# Editing a nanobody against protein-arginine-phosphatase

The target was protein-arginine-phosphatase from Geobacillus stearothermophilus.

Target sequence: MPYRILFVCTGNTCRSPMAAALLENKQLPGVEVKSAGVFAAEGSEASVHAKMVLKEKGIEAAHRSSQLKKEHIDWATHVLAMTSGHKDMIVERFPEAKDKTFTLKQFVSGTDGDIADPFGGPIEVYRAARDELETLIDRLAEKLQTEQ

Starting nanobody, numbered sequentially along the chain: QVQLQESGGGLVQPGGSLRLSCAASGFTFSKHNMYWVRQAPEKGLEWVSTINYDGDWTYYKDSVKGRFTVSRDNAKNTLYLQMNSLKPEDAAQYYCAKMTGGDDFRSLARRLGPYRGQGTQVTVSS

Folding the sequences together gives this model.
């Protein structure tokens, strides 16, 4: 069964690009990945620290930020938000997405929780966010493979 | 350099209305998301409203929903906040700000830095 996974944060320069890159790097058959932001500029690169901590894992992915729009919602089979605040905003704007929108933590672990925003912090904060995302993305990958 | 100048504040009675303006220059206004924040005496900065770069997506703090309307005119490089049914708790210094990437709503107010104006005062008489 094909999966189209959309990761969402605010600016689409830190958390959601890292999540997307980590999942894309697994090259799972039948899984397509995108990311967007609820209030993103178009065409921005991922933050320098986000790119650096991905490179530590051997991941170099080109990224350009995108504003979340209806076309992203229509494309996605699953919308995975970085925080419950993002989830609430997505569902308020796009009520048709309610049944396919989750926080990443809720979807993979069943427990509530947000991915902390590393923006403005030193590289160690980004590294911690990357490590948390990697654990969750590993579980997501297992879940997607079991449900194929 | 980013320059933002708020205007339109003043003294109103409870239930009254004000329209704030924010004149922007020094950047391509139409490519940037914008927001309003406020700071009441003895309180921290508080997010009020956000609008995306083309104006088709707006969000409001719950306590102002239905009373405040954010809008923008990209041809005039101007952001607006229409405030109706004003309450004493709305009294504050209001700032417009250029949104940067990476933030979520809970952290927006803490990232005002050099990307906000000097503010305009809204006072609601008792």
């Amino acid at each position: 069964m094909p999966y189209r996974i959309l990761f969402v944060c605010t600016g689409n320069t830190c958390r959601s690009p890292m999540a997307a890159a980590l999942l894309e790097n697994k090259q799972l058959p039948g899984v397509e990945v995108k990311s967007a932001g609820v209030f993103a500029a178009e065409g921005s690169e991922a933050s320098v620290h986000a790119k650096m901590v991905l490179k530590e894992k051997g991941i170099e992915a080109a990224h350009r930020s995108s504003q979340l729009k209806k076309e992203h919602i229509d494309w996605a089979t699953h919308v995975l938000a970085m925080t419950s605040g993002h989830k609430d905003m997505i569902v308020e704007r796009f009520p048709e997405a309610k049944d396919k929108t989750f926080t990443l933590k809720q979807f993979v672990s069943g427990t509530d929780g947000d991915i902390a925003d590393p923006f403005g912090g030193p590289i160690e904060v980004y590294r911690a966010a990357r490590d948390e995302l990697e654990t969750l993305i590993d579980r997501l990958a297992e879940k997607l493979q079991t449900e194929q | 350099q980013v320059q933002l100048q708020e205007s339109g504040g003043g003294l109103v009675q409870p239930g009254g209305s004000l329209r704030l303006s924010c004149a922007a220059s020094g950047f391509t206004f139409s490519k940037h998301n914008m927001y309003w924040v406020r700071q009441a005496p003895e309180k921290g900065l508080e997010w009020v409203s956000t609008i995306n770069y083309d104006g088709d997506w707006t969000y409001y703090k719950d306590s102002v929903k239905g009373r405040f309307t954010v809008s923008r005119d990209n041809a005039k490089n101007t952001l607006y906040l229409q405030m109706n049914s004003l309450k004493p708790e709305d009294a504050a210094q209001y700032y417009c700000a250029k949104m940067t990437g990476g933030d979520d709503f809970r952290s927006l107010a803490r990232r005002l830095g050099p990307y906000r104006g000097q503010g305009t005062q809204v006072t609601v008489s008792s």

All structures and effects on binding described here were predicted by a model, and none was measured at the bench.

## Trial 1: Positions 100 and 102

The edits were T to F at position 100 and G to Y at position 102, both in CDR3. T100 had grazed target F119, and the G102 backbone had hydrogen-bonded to target T13. Predicted binding was weaker, so the starting design remained the baseline. Both new rings met target F119, and Y102 also reached target T13 and C14, but binder D103 and F105 lost packing. The added bulk may have displaced the loop.

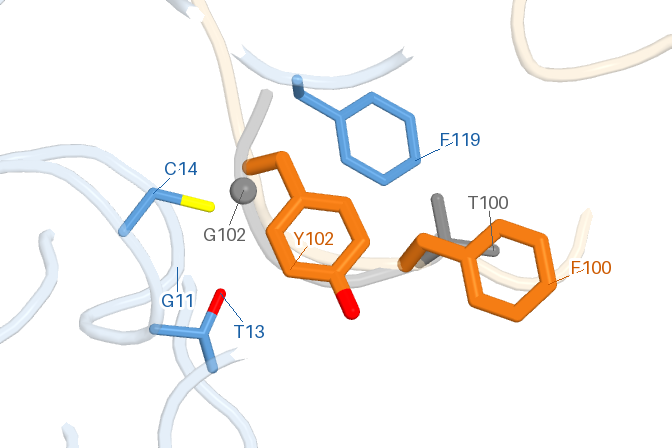
T to F at position 100 and G to Y at position 102, with old side chains gray, new ones orange, and target G11, T13, C14 and F119 blue. Dashes in these pictures mark polar contacts in a single prediction; a bond that most other predictions lack is treated as absent in the text.

## Trial 2: Position 105

The edit was F to L at position 105, whose ring had rested against target F39 and M89. It was predicted to boost binding slightly and entered the baseline. L105 kept both partners, and binder W57 now reached M89 too. A smaller hydrophobic side chain probably let this nonpolar patch fit more closely.

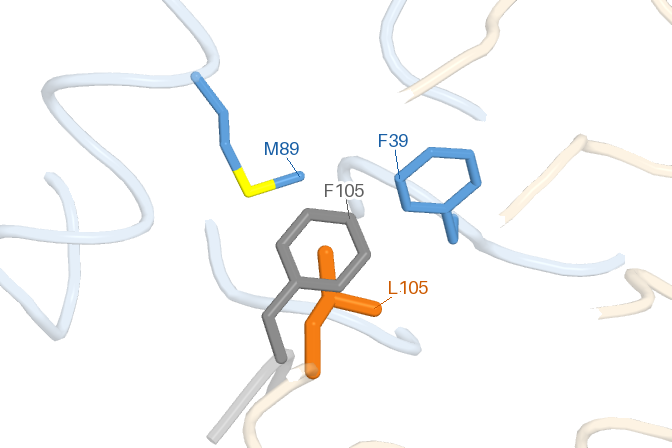
F to L at position 105, beside target F39 and M89.

## Trial 3: Positions 50, 53 and 105

This trial combined T to M at position 50, Y to S at position 53 and L to M at position 105. On the target, T50 had touched F39, Y53 had met E42 and Q67, and L105 had covered F39 and M89. The variant underperformed in silico and was dropped. It could not be placed reliably on the target, so losing the ring at 53 was only one possible cause.

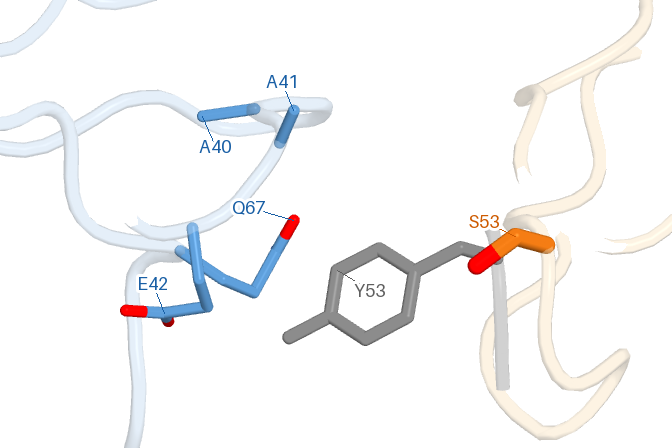
Y to S at position 53, with target A40, A41, E42 and Q67.

## Trial 4: Position 112

L to A at position 112 shortened a CDR3 residue that had no consistent contact with the target. Predicted binding was essentially unchanged, and the baseline stood. A112 also stayed clear of the target, suggesting that this side chain contributed little to the interface.

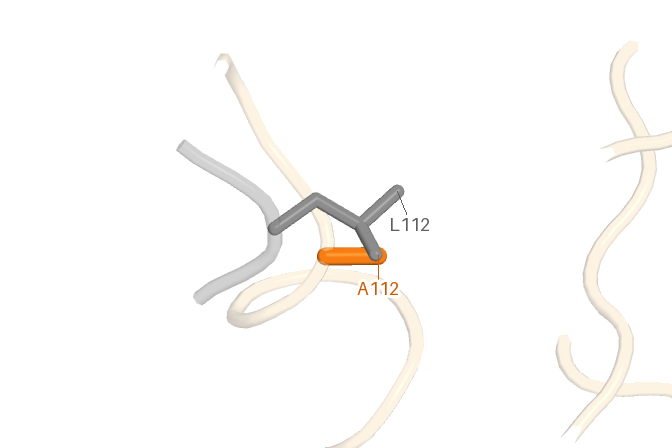
L to A at position 112, with no target residue near enough to show.

## Trial 5: Positions 31 and 57

The edits were K to F at position 31 and W to Y at position 57. K31 had only brushed target A41, whereas W57 had lain against target V38, F39, L68, M89, R93 and F94. The result was a far poorer predicted binder and was discarded. No dependable complex emerged. A tyrosine hydroxyl might suit that largely nonpolar pocket badly, but F31 could also have been responsible.

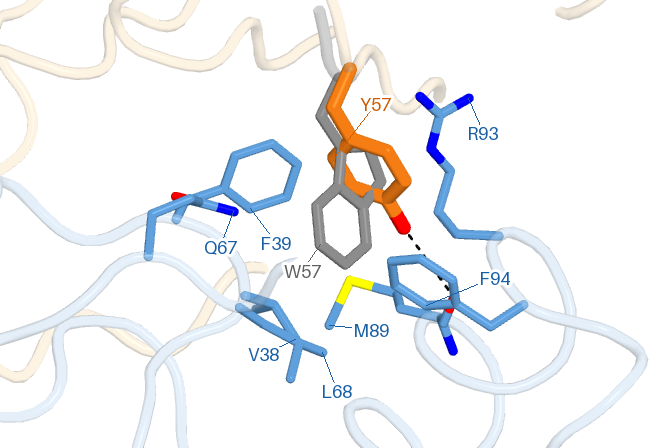
W to Y at position 57, with target V38, F39, L68, M89, R93 and F94.

## Trial 6: Positions 57 and 105

W to F at position 57 came with L to F at position 105. Both old residues had touched target F39 and M89. The pair ranked about level with the baseline and was not kept. F105 held those contacts, while F57 retained much of its pocket but lost target L68 and F94. A smaller nonpolar ring apparently sufficed in this setting.

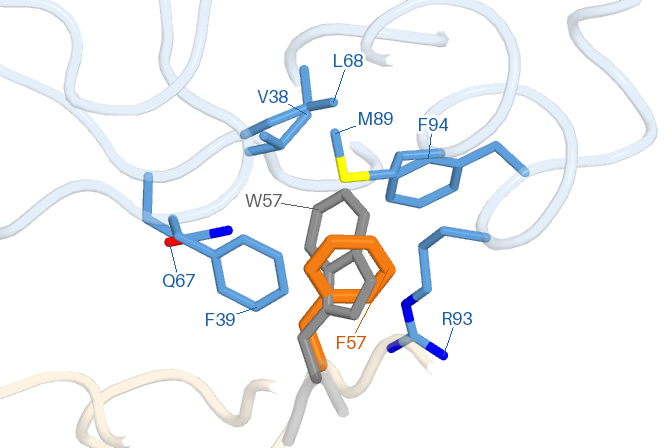
W to F at position 57, among target V38, F39, L68, M89, R93 and F94.

## Trial 7: Positions 100 and 111

The edits were T to V at position 100, which had skimmed target F119, and R to K at position 111, which had no stable partner in this baseline. Predicted binding hardly moved, and neither was retained. K111 lay against F119, while V100 made no lasting contact. Hydrogen bonds were gained and lost elsewhere, perhaps cancelling out.

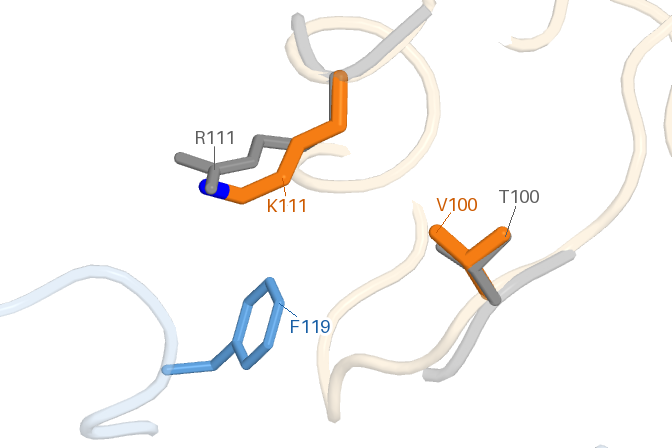
T to V at position 100 and R to K at position 111 near target F119, with the old binder overlaid on the new pose.

## Trial 8: Positions 50 and 105

T to F at position 50 was paired with L to F at position 105. Both old residues had pressed on target F39, and L105 also on target M89. The design ranked worse and was set aside. F50 contacted F39, but F105 and binder Y59 no longer did. Since F105 had made little difference earlier, crowding around F39 by the added rings seemed plausible.

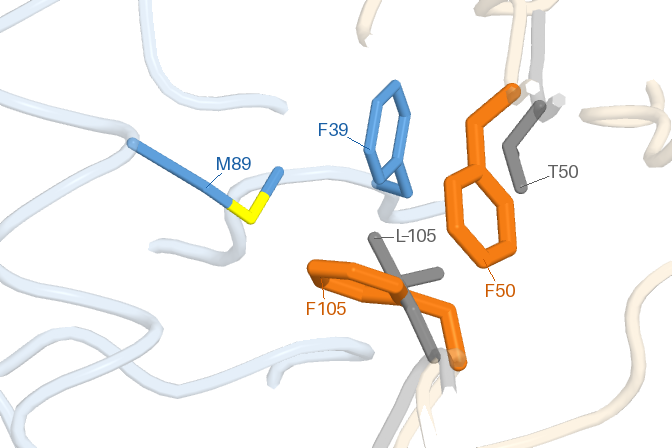
T to F at position 50 and L to F at position 105, with target F39 and M89.

## Trial 9: Positions 32, 33 and 53

The edits were H to Y at position 32 and N to P at position 33 in CDR1, plus Y to F at position 53 in CDR2. H32 had lacked a steady partner, and N33 had touched target F39 and hydrogen-bonded to its backbone. Y53 had lain on target E42 and Q67, hydrogen-bonding to E42.

Predicted binding was far stronger, and all three edits joined the baseline. On the target, Y32 now met A41, P33 fitted against F39, A40 and A41, and F53 spanned E42, Q67 and K69. Closer packing along this target loop, perhaps helped by proline's rigidity, seemed to outweigh the lost hydrogen bonds. This trial alone could not apportion credit.

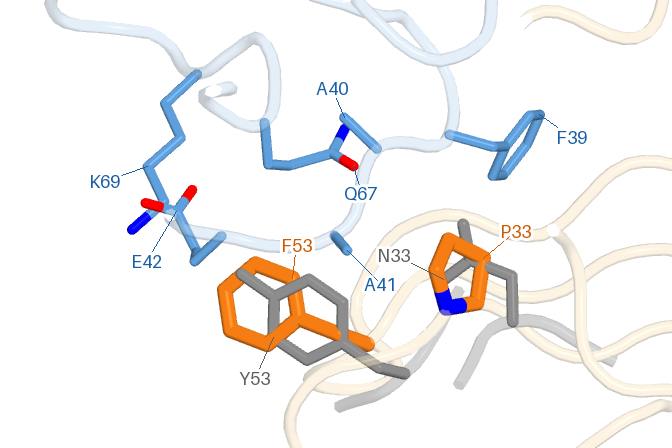
N to P at position 33 and Y to F at position 53, with target F39 through E42, Q67 and K69.

## Trial 10: Position 111

R to H at position 111 replaced a residue that by now leaned on target F119. The variant performed about equally in silico, so R111 stayed. H111 preserved the contact, suggesting that this aromatic surface did not specifically require a long, positive side chain.

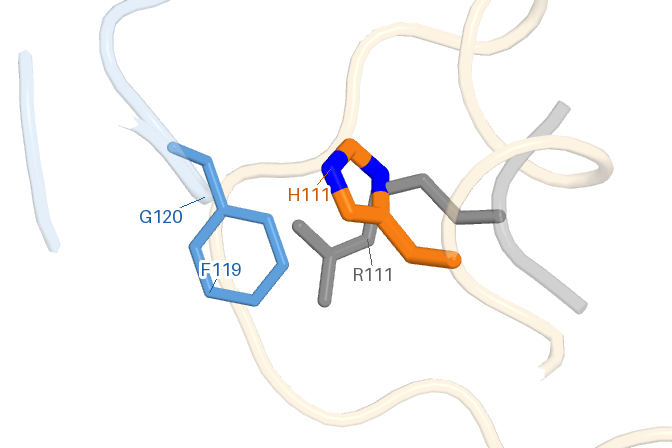
R to H at position 111, near target F119 and G120.

## Trial 11: Positions 51, 53 and 104

This trial made I to F at position 51, F to R at position 53 and D to A at position 104. I51 had grazed target F39, F53 had covered target E42, Q67 and K69, and D104 had formed a salt bridge with target R15 and a backbone hydrogen bond with target D117. The set was predicted to diminish binding greatly and was rejected. F51 remained marginal, A104 disengaged, and R53 put positive charge beside K69. That repulsion may have contributed, although it was not isolated.

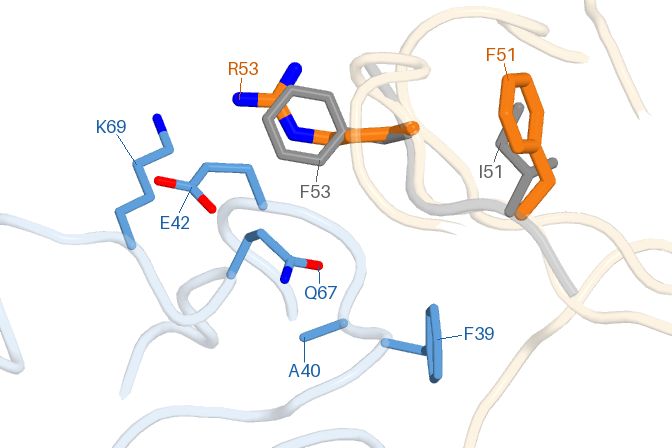
I to F at position 51 and F to R at position 53, with target F39, A40, E42, Q67 and K69.

## Trial 12: Position 104

D to Y at position 104 removed the carboxylate that had paired with target R15 while sitting near target D117. Predicted binding was similar, and the baseline kept D104. Y104 found no regular partner, but binder D103 gained side-chain hydrogen bonds to target T10 and H86. Those bonds, or relief of repulsion from D117, may have offset the lost salt bridge.

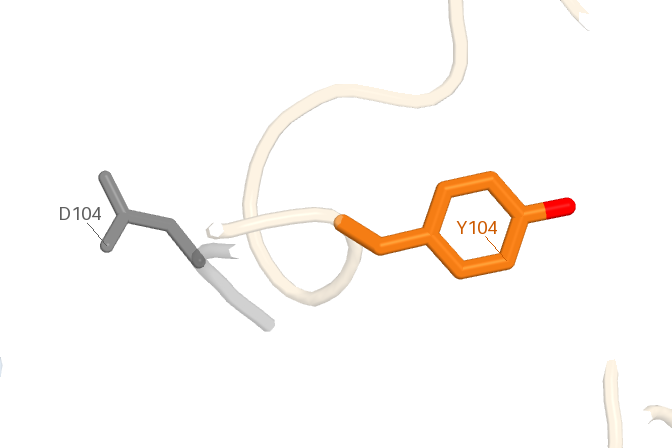
D to Y at position 104, with the old binder overlaid on the new pose and no target residue close enough to draw.

## Trial 13: Position 32

Y to H at position 32 restored the starting residue where tyrosine had touched target A41. It ranked about the same, and Y32 stayed. H32 also reached A41, so tyrosine was probably not essential to the gain in trial 9.

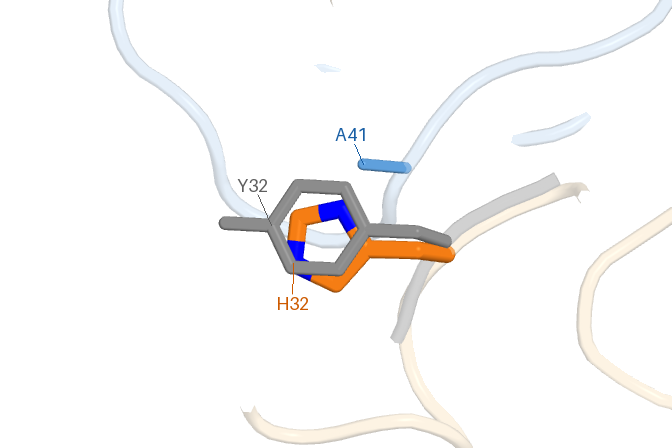
Y to H at position 32, beside target A41.

## Trial 14: Positions 32 and 100

Y to H at position 32 was combined with T to V at position 100. Y32 had rested on target A41, and T100 had scarcely reached target F119. The pair was neutral in silico and was not carried forward. Both contacts persisted, which suggested that the threonine hydroxyl added little.

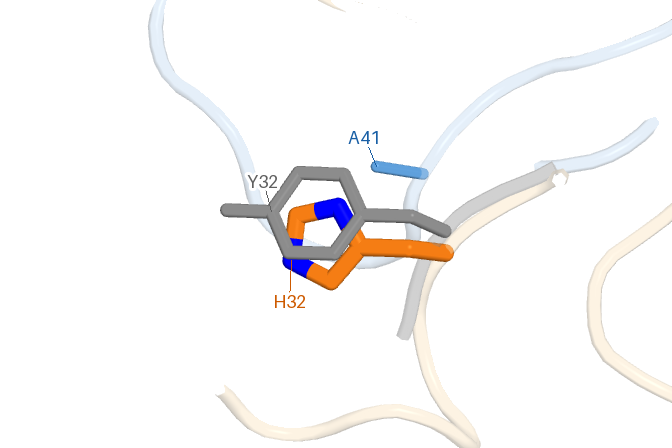
Y to H at position 32 in the double variant, with target A41.

## Trial 15: Position 53

F to Y at position 53 returned a hydroxyl to the ring lying across target E42, Q67 and K69. Predicted binding held steady, leaving the baseline unchanged. Y53 packed against the same residues, so removing the hydroxyl was also unlikely to explain trial 9.

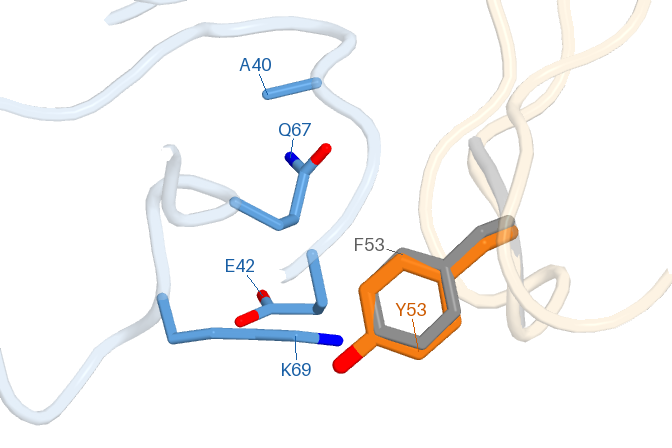
F to Y at position 53, with target A40, E42, Q67 and K69.

## Trial 16: Positions 57, 102 and 104

The edits were W to F at position 57, G to F at position 102 and D to N at position 104. W57 had filled the pocket around target M89, while the G102 backbone and D104 side chain had engaged target R15. The variant was a poorer predicted binder and was dropped. On the target, F57 kept only F39 and R93, F102 met G11 and F119, and N104 touched D117 without the R15 salt bridge. Reduced pocket filling or bulk at 102, as in trial 1, could have been the cause.

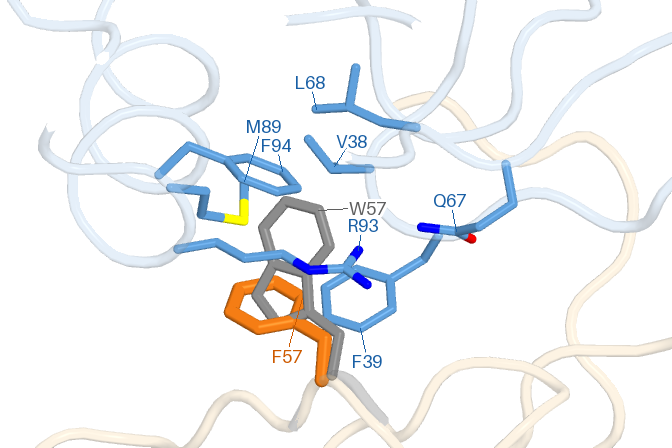
W to F at position 57, with target V38, F39, L68, M89, R93 and F94.

## Trial 17: Positions 53 and 57

F to V at position 53 and W to V at position 57 replaced the rings that had covered target E42, Q67 and K69 and the pocket around target M89. Predicted binding was far weaker, and the baseline stood. V53 only skimmed the target, and V57 retained just target F39 and R93. Valine was probably too short to cover these surfaces, despite being hydrophobic.

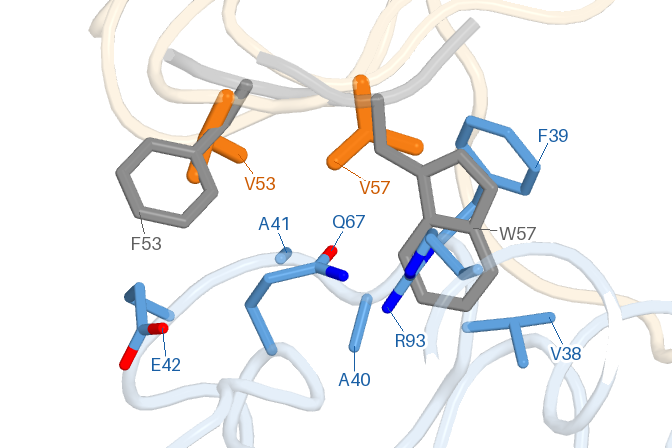
F to V at position 53 and W to V at position 57, with target V38 through E42, Q67 and R93.

## Trial 18: Positions 32, 53 and 105

The edits were Y to H at position 32, F to Y at position 53 and L to I at position 105. Their target partners had been A41 for Y32, E42, Q67 and K69 for F53, and F39 and M89 for L105. The design ranked level with the baseline and was not adopted. All those contacts survived. With two edits from trial 9 reversed at no evident cost, binder P33 became the likeliest source of that gain.

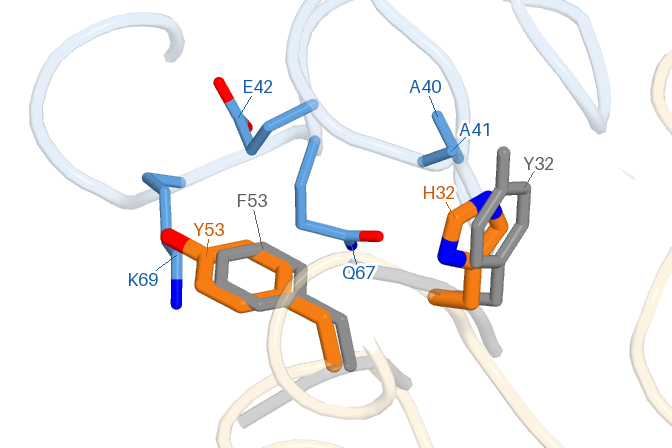
Y to H at position 32 and F to Y at position 53, with target A40, A41, E42, Q67 and K69.

## Trial 19: Positions 53 and 54

F to Y at position 53 came with D to E at position 54. F53 had lain over target E42, Q67 and K69, while D54 had no persistent contact in this baseline. The pair slightly outperformed it in silico and was kept. Y53 hydrogen-bonded to E42 and K69, E54 just reached K69, and binder D56 gained a salt bridge with target R93. Because Y53 alone had been neutral, the longer acid probably helped, perhaps by shifting its neighbours.

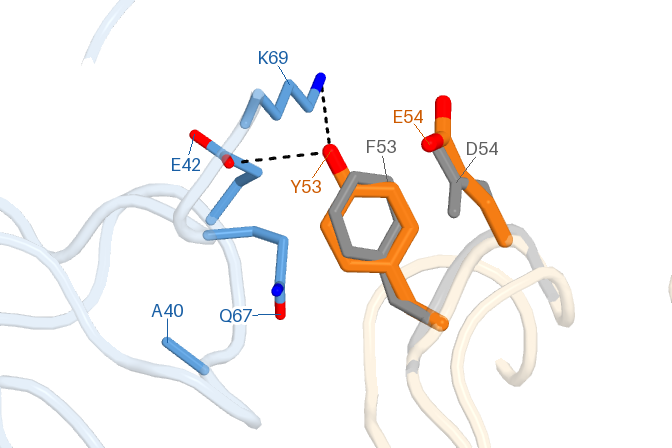
F to Y at position 53 and D to E at position 54, with target A40, E42, Q67 and K69.

## The final design and what the target favored

Best design overall: QVQLQESGGGLVQPGGSLRLSCAASGFTFSKYPMYWVRQAPEKGLEWVSTINYEGDWTYYKDSVKGRFTVSRDNAKNTLYLQMNSLKPEDAAQYYCAKMTGGDDLRSLARRLGPYRGQGTQVTVSS

It carried H to Y at position 32, N to P at position 33, D to E at position 54 and F to L at position 105, with position 53 back at tyrosine. It was a far better predicted binder than the start, with moderate confidence in the modelled interface.

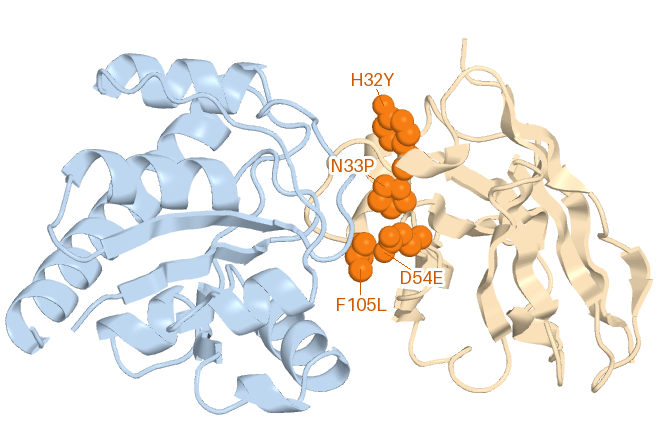
The final complex, with the target pale blue, the binder pale orange and side chains that differ from the start as orange spheres.

The predictions favored a close fit around target F39, which binder P33, T50, N52, W57, Y59, M99 and L105 surrounded. Proline at 33 appeared the most valuable change, and leucine had a slight edge over phenylalanine at 105. The better designs had tryptophan at 57, with phenylalanine tolerated in one setting, and phenylalanine or tyrosine at 53, the latter slightly better when paired with glutamate at 54.

In CDR3, binder D103 hydrogen-bonded to target T10 and G11 and formed a salt bridge with target R15, although no edit tested its importance. Binder positions 32, 104, 111 and 112 each accepted a substitution with little predicted effect.

The features to avoid, all seen only in combined edits, were small side chains at 53 or 57, positive charge facing target K69, bulky residues at 50 or 102, and F31 together with Y57. Overall, the predictions favored keeping the aromatic residues of CDR2 and placing compact side chains beside them around target F39.